# Nanobody mutations at the interface with a bacterial glutaredoxin

Target, a bacterial glutaredoxin: MDAQEQIREQITQSPVVLYMKGSPAMPQCGFSSTAVQLLRACGVREFVSVNVLESPEIRQGIKDFSNWPTIPQLYVKGEFVGGCDIMREMYASGELQQLLGGLGPN

Starting nanobody (VHH), numbered sequentially along the chain: QVQLVESGGGLVQPRGSLRLSCAASGFTVRTRAMSWYRQAPGKEREMVSTITGGGGGTNYSDSVKGRFTISRDNAKNTVYLHMNSLKPEDTAVYYCNAGSPYDNPWGQGTQVTVSS

A model of the two together, with the target as the first chain:
Amino acid sequence: MDAQEQIREQITQSPVVLYMKGSPAMPQCGFSSTAVQLLRACGVREFVSVNVLESPEIRQGIKDFSNWPTIPQLYVKGEFVGGCDIMREMYASGELQQLLGGLGPN
Amino acid sequence: QVQLVESGGGLVQPRGSLRLSCAASGFTVRTRAMSWYRQAPGKEREMVSTITGGGGGTNYSDSVKGRFTISRDNAKNTVYLHMNSLKPEDTAVYYCNAGSPYDNPWGQGTQVTVSS
């Protein structure tokens, strides 16, 4: 299965999917740690995460998939939203809270 | 139902300018990354530019950096591509797409033709 097909499957596993360095329990980059904290601050206690450090193919593939060059990357309902700086900006404006309201694991 | 309608294409002289529009319905452009692609005859479709949700971070292919600008008007639910310093190699059908191009249908696009 190529990386694009695998990513397509991954982003449909949950209403909220985060591509990050490390895991939510042990983020391995400050940007990934901030992204996790922002999701939790919006009330998303559980979400699907994909640790790009475990797969160079997925790490490059997600950048090609989204046309966005950096990690982390947030997907909501299967659609790319933005990375850490965008999540922070949307949190400050209240837009992230609105987008994520009522979302989480079923 | 998600629909995207591209417009604003046409015939333009080299070094000219053109603004493309991507009108969205069935979702809001505020919270999703939006991209422009183009496909020239006999070539594969290629990414031109992406704007993220929120306040809008932007990314551009090397071939258009410094010449094209992507923007979003959330009130009109529309994404724009302002193309400056147009060259014959910019001739293509231009498409917009929301989020992942693999899962969202492509529209008809808008033809841009740059000729002397």
């Amino acid at each position: 299965m190529d990386a694009q097909e695998q990513i397509r499957e991954q982003i449909t596993q949950s209403p909220v999917v985060l591509y990050m360095k490390g895991s939510p329990a042990m983020p391995q980059c400050g940007f990934s740690s901030t992204a996790v904290q922002l999701l939790r601050a919006c009330g998303v206690r559980e979400f699907v995460s994909v640790n790009v450090l475990e797969s160079p193919e997925i790490r490059q593939g997600i950048k090609d998939f989204s046309n966005w060059p950096t990690i982390p990357q947030l997907y909501v309902k299967g659609e790319f939203v933005g990375g850490c700086d965008i999540m922070r900006e949307m949190y400050a404006s209240g837009e992230l809270q609105q987008l994520l309201g009522g979302l989480g694991p079923n | 139902q998600v629909q995207l309608v591209e417009s604003g294409g046409g015939l333009v002289q080299p070094r000219g300018s053109l603004r493309l529009s991507c009108a969205a319905s069935g979702f809001t452009v505020r919270t999703r990354a939006m991209s422009w692609y183009r496909q020239a005859p006999g070539k594969e479709r290629e990414m031109v530019s992406t704007i993220t949700g929120g306040g809008g971070g932007t990314n551009y292919s090397d071939s258009v950096k410094g010449r094209f600008t992507i923007s979003r008007d959330n009130a009109k639910n529309t994404v724009y591509l302002h193309m400056n310093s147009l060259k014959p190699e910019d001739t293509a059908v231009y498409y917009c797409n929301a989020g992942s191009p693999y899962d969202n249908p492509w529209g008809q696009g808008t033809q841009v033709t740059v000729s002397s």

All structures and binding effects described here were computed rather than measured.

## CDR1 and CDR2 along the target's helices, strand and loop

Round 1 introduced R30L into the binder's CDR1, and the variant was predicted to perform worse against the target than the starting design, the first incumbent. R30 had lain against the target's helical E95 and formed a salt bridge with it. Leucine cannot pair with a carboxylate, which may explain the decline, although the variant could not be placed reliably on the target. R30 was retained.

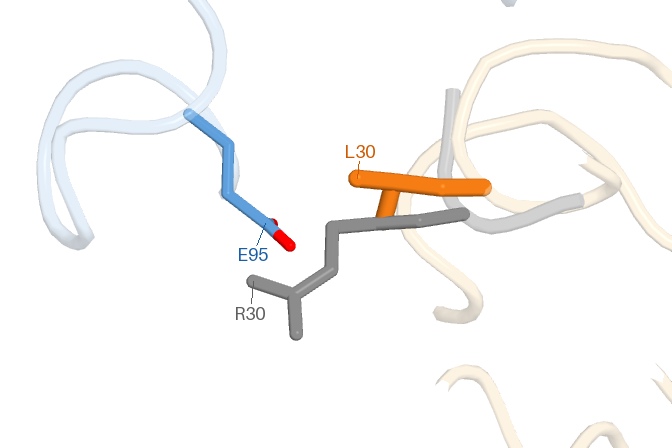
R30L near the target's E95, with the old side chain in gray, the new one in orange and target residues in blue. Each close-up shows one of several predicted models, with close polar atoms joined by dashes; a bond that most other predictions lack is treated as absent in the text.

With G57R in CDR2, round 2 gave predicted recognition about equal to the incumbent's. The glycine had only grazed the target's W68 and I86, whereas arginine rested on both and formed salt bridges with the target's D85 and E89. These contacts brought no net gain, perhaps because exposed charge pairs repay little of the cost of shedding water and ordering a long side chain. The mutation was not kept.

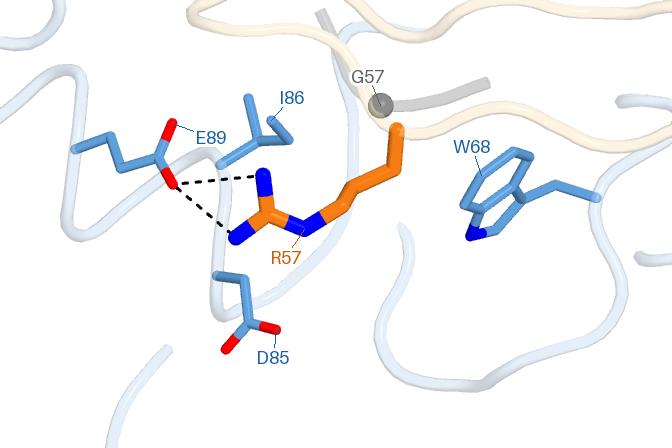
G57R with target residues W68, D85, I86 and E89.

Round 3 made N59I, also in CDR2, and the binder was expected to bind less well. N59 had hydrogen-bonded to the backbone of the target's N67 and leaned on the neighboring W68. Isoleucine offers no side-chain hydrogen bond, a plausible cause of the loss, but no dependable pose emerged to confirm it. N59 stayed.

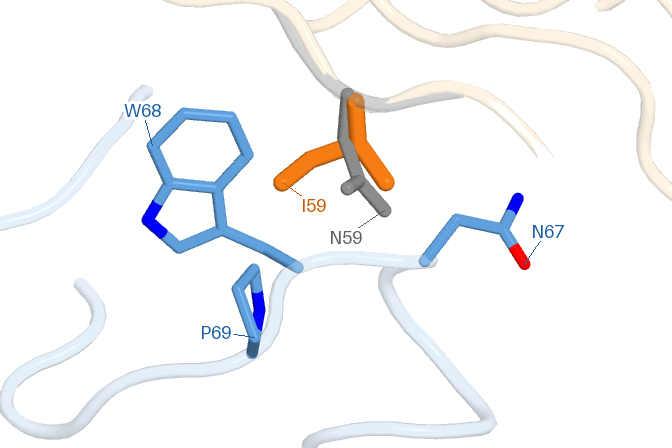
N59I laid onto the earlier design's pose, with target residues N67, W68 and P69.

The G53N variant of round 4 was predicted to perform worse than the incumbent. G53, in CDR2, had shared a backbone-to-backbone hydrogen bond with V81 in a target strand. Such a close approach may leave little room for a side chain, or may require a conformation easiest for glycine. The variant's binding mode was too uncertain to distinguish these explanations, and glycine was kept.

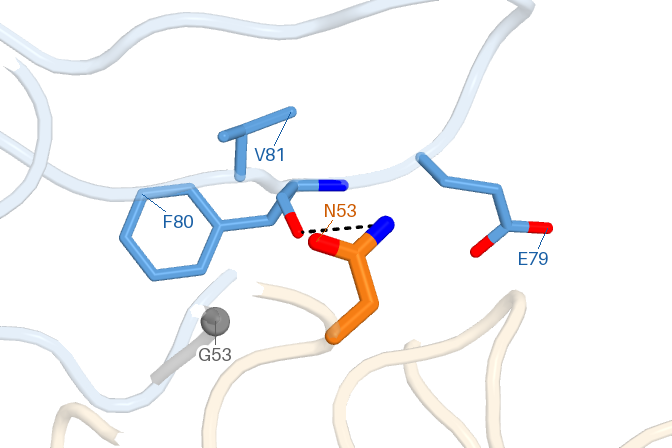
G53N with target residues E79, F80 and V81.

In round 5, N59Q gave poorer predicted recognition than the incumbent and was discarded. Glutamine preserves the amide with which N59 had reached the backbone of the target's N67, but carries it one methylene farther out. The modelled complex was again unreliable. Together with N59I, the result suggested that this site depends on both a polar group and the right reach.

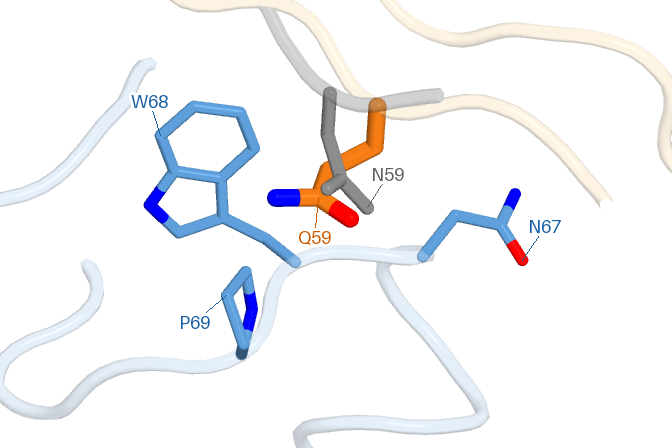
N59Q with target residues N67, W68 and P69.

## CDR2 and CDR3 on either side of the target strand

Round 6 combined G54Y in CDR2 with P101A in CDR3, and the binder was predicted to bind far better, becoming the new incumbent. G54 had scarcely reached the target's M90 and E95, while tyrosine settled against M90, E95 and L99, a helical patch whose nonpolar side chains suit an aromatic ring. P101 had only brushed the target's F65. Alanine instead lay against the target's I11 and G78 and made a backbone-to-backbone hydrogen bond with G78, possibly using the amide hydrogen that proline lacks.

The pose also shifted. The binder's T50, N59 and Y102 gained contact with the target's N67, P69 and T12, respectively. The binder's R30 no longer rested on the target's E95, and its A33 lost both packing and a backbone hydrogen bond with the target's F80. This round alone could not apportion the gain between the mutations.

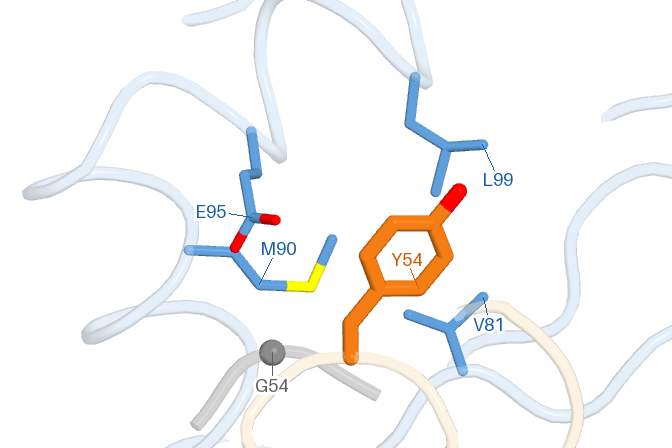
G54Y with target residues V81, M90, E95 and L99.

Round 7 paired G57L with N59W in CDR2, and the variant was predicted to perform far worse than the incumbent. G57 had made only glancing contact with the target's W68 and I86, while N59 had bonded to the backbone of the target's N67 and lain against W68 and P69. No trustworthy pose was obtained. Replacing the small amide with a bulky indole was a plausible cause, given the earlier results at position 59, but leucine could also have contributed. Both were dropped.

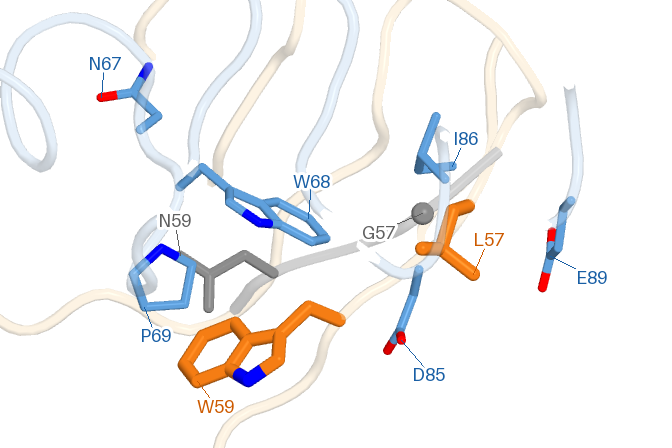
N59W and G57L with target residues N67, W68, P69, D85, I86 and E89.

With Y102W in CDR3, round 8 left predicted recognition on par with the incumbent. Tyrosine had rested on the target's helical T12. Tryptophan kept that contact, extended over the target's K77 and G78, and hydrogen-bonded to the K77 backbone. The site evidently had room for a larger ring, but the added contacts yielded no clear benefit, and Y102 remained.

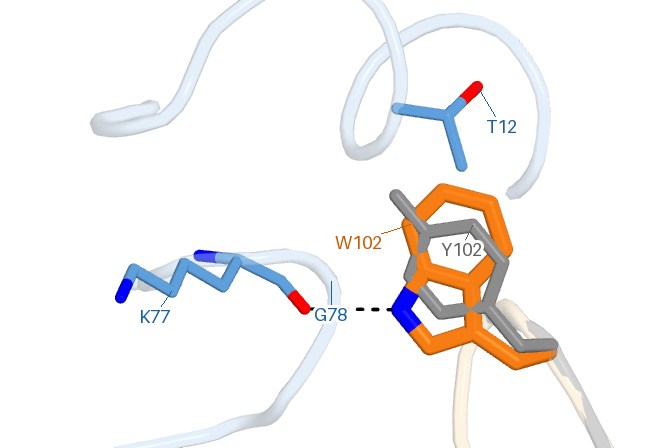
Y102W with target residues T12, K77 and G78.

Round 9 made Y54L and Y102L together, and the binder was expected to bind worse. L54 still met the target's M90 and L99 but lacked tyrosine's contact with E95, while L102 lost the target's T12 and found no stable partner. Leucine probably covered these surfaces less fully than a flat ring did, although the effects at the two positions were not separable. Both tyrosines were retained.

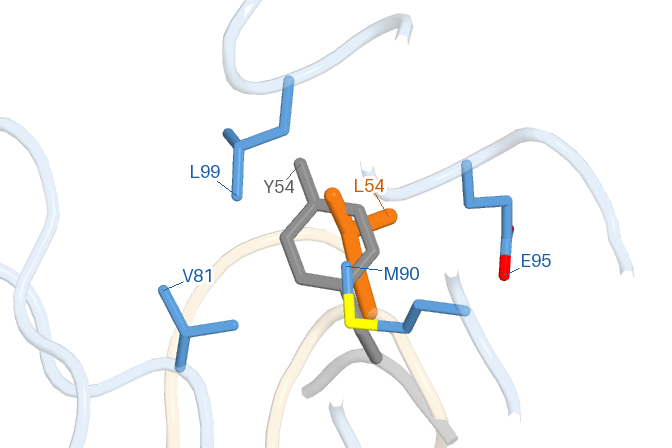
Y54L with target residues V81, M90, E95 and L99.

## The region around the target's F65 and F80 and the flanking helices

The A33F variant of round 10 was predicted to perform far worse than the incumbent and was set aside. In CDR1, alanine had only skimmed the target's F80, whereas phenylalanine pressed against F80 and S66. The binder's T52 gained contact with the target's I86, but its R32 and Y54 lost packing on the target's E79 and E95, respectively. A large ring at this central position may have wedged the surfaces out of their best fit.

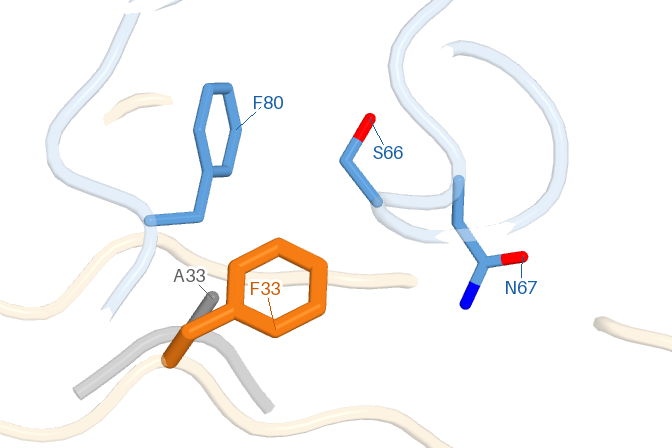
A33F with target residues S66, N67 and F80.

In round 11, A101K in CDR3 gave predicted recognition about equal to the incumbent's. Lysine made no persistent contact, giving up alanine's packing on the target's I11 and G78 and its backbone hydrogen bond with G78. The binder's R32 and Y102 also lost packing on the target's E79 and T12, respectively. The contacts did not explain why these losses were tolerated. A101 was kept.

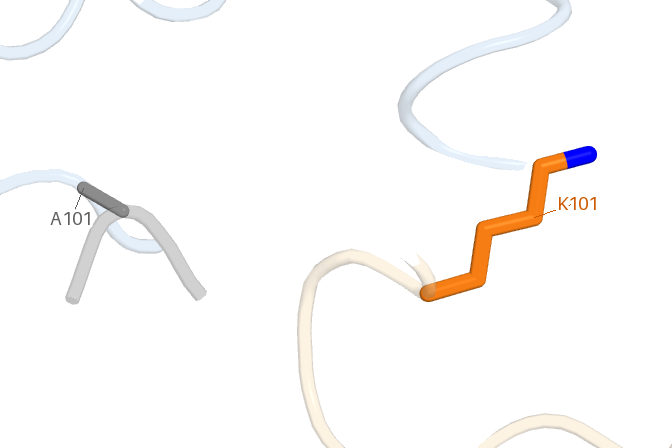
A101K with the old binder laid onto the new pose and no target residue close enough to be drawn.

Round 12 made Y54I alone, and the binder was predicted to bind less well. Where tyrosine had covered the target's M90, E95 and L99, isoleucine made only marginal contact with M90 and L99. Hydrophobicity therefore seemed insufficient at this CDR2 position. As the leucine variant had also suggested, the patch appeared to favor the reach and broad face of the ring, and Y54 stayed.

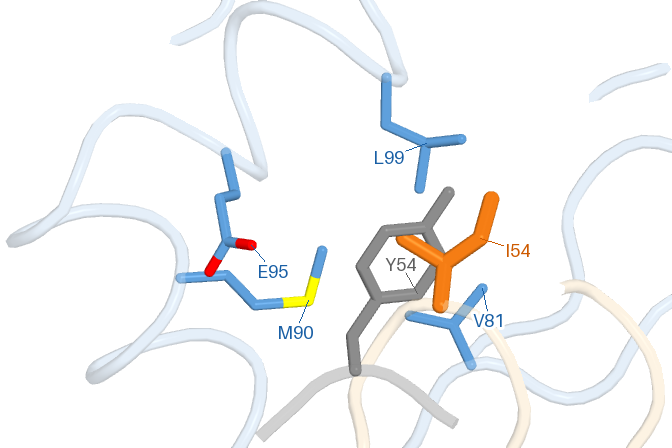
Y54I with target residues V81, M90, E95 and L99.

The G99K variant of round 13 was predicted to outperform the incumbent and replaced it. This CDR3 glycine had made no lasting contact. Lysine lay along the target's F65 and hydrogen-bonded to its backbone, a fit that suits a long aliphatic stem ending in a hydrogen-bond donor. The binder's T52 also gained contact with the target's F80. The binder's Y54 lost its contact with the target's E95, which suggested that this part of the tyrosine's footprint was dispensable.

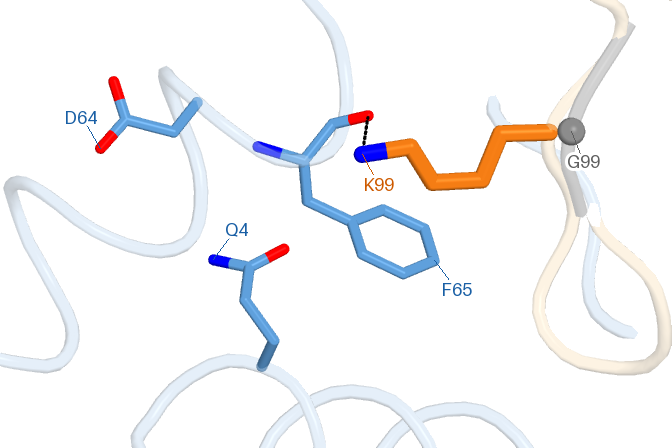
G99K with target residues Q4, D64 and F65.

## CDR2 near the target's I86 and CDR3 near its G78

In round 14, G57A gave poorer predicted recognition than the incumbent, even though alanine packed against the target's W68 and I86, which glycine had hardly reached. The binder's R32 also gained a salt bridge with the target's E79. The contacts thus offered no explanation. Glycine may suit the CDR2 backbone here, with arginine's salt bridges having offset a similar penalty in round 2, but that remained conjecture. G57 was retained.

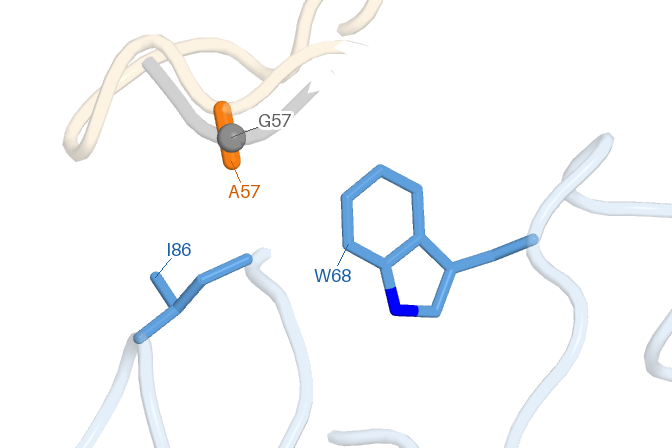
G57A with target residues W68 and I86.

Round 15 restored the original CDR3 proline through A101P, and the binder was expected to bind worse. Proline contacted the target's I11, T12 and G78, and the binder's R32 gained a salt bridge with the target's E79, but the backbone hydrogen bond to G78 disappeared. Because lysine had lost that bond without penalty, proline's constraint on the loop may also have mattered. The reversion suggested that P101A had contributed in round 6, and alanine stayed.

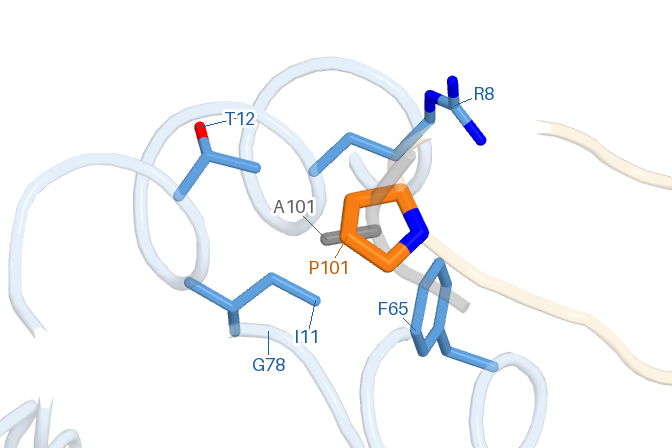
A101P with target residues R8, I11, T12, F65 and G78.

Round 16 combined G55Y in CDR2 with A101Y in CDR3, and the variant was predicted to perform far worse than the incumbent. G55 had sat at the fringe of the target's I86 and E89, while A101 had fitted against the target's I11 and G78 and bonded to the G78 backbone. Either ring might have crowded its site, but without a credible pose or separate variants, the cause remained unresolved. Neither was carried forward.

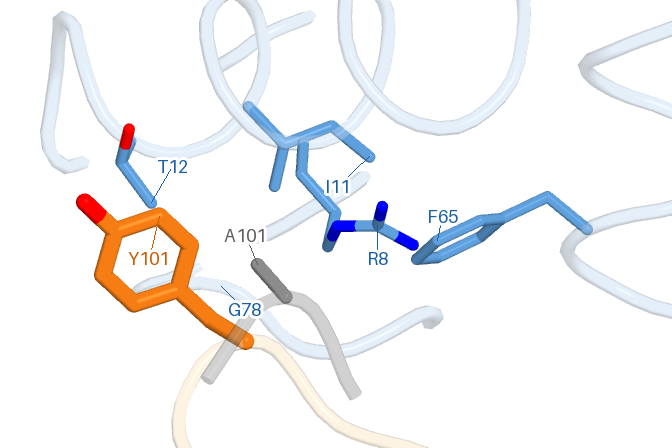
A101Y laid onto the earlier design's pose, with target residues R8, I11, T12, F65 and G78.

With G55V alone, round 17 improved predicted recognition over the incumbent, and the mutation was adopted. Valine turned glycine's faint contact with the target's I86 and E89 into packing against I86, E89 and M90. A compact nonpolar side chain probably suited this helical surface, extending the area covered by the binder's adjacent Y54.

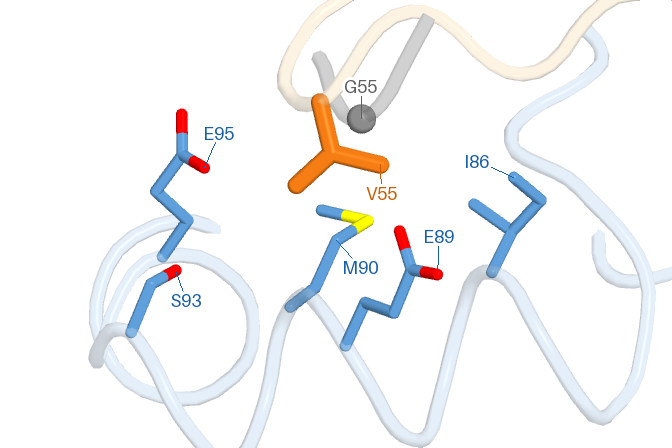
G55V with target residues I86, E89, M90, S93 and E95.

## The complete interface

The best design carried G54Y, G55V, G99K and P101A. It was predicted to bind far better than the starting nanobody, and its interface was modelled with confidence.

Final nanobody: QVQLVESGGGLVQPRGSLRLSCAASGFTVRTRAMSWYRQAPGKEREMVSTITGYVGGTNYSDSVKGRFTISRDNAKNTVYLHMNSLKPEDTAVYYCNAKSAYDNPWGQGTQVTVSS

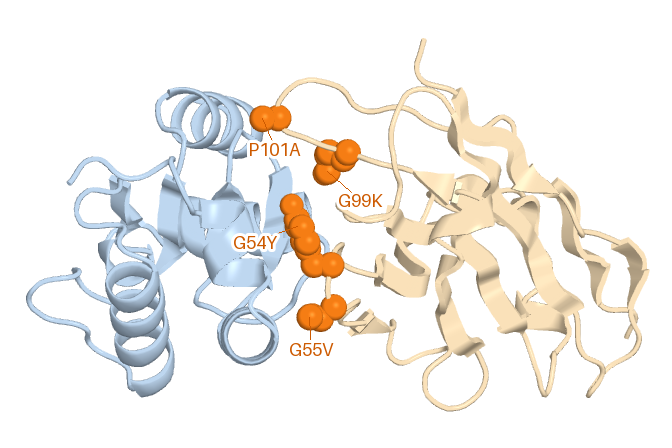
The whole final complex, with the target in pale blue, the binder in pale orange and side chains that differ from the start as orange spheres.

The predictions favored covering the target's helical I86, E89, M90, E95 and L99 with a tyrosine at binder position 54 and a compact valine at 55. At the target's N67–P69 loop, they favored the short amide of the binder's N59. Around it, the binder's S35 and Y37 hydrogen-bonded to the target's N67, its M47 and T50 packed on the same residue, and its T52 lay against the target's W68 and F80, though these positions were never varied. In CDR3, the preferred residues were lysine at 99 for the target's F65, alanine at 101 for the target's I11 and G78 (lysine was tolerated), and an aromatic at 102 for the target's T12.

The predictions disfavored bulk at binder position 33, proline at 101, branched aliphatic residues at 54 and every tested replacement of N59. Glycine was best left at 53 and 57, as was arginine at 30 in the starting pose. Added salt bridges did not by themselves improve predicted binding, and the clearest single-mutation gains came from giving selected glycines a side chain matched to the target surface beside them.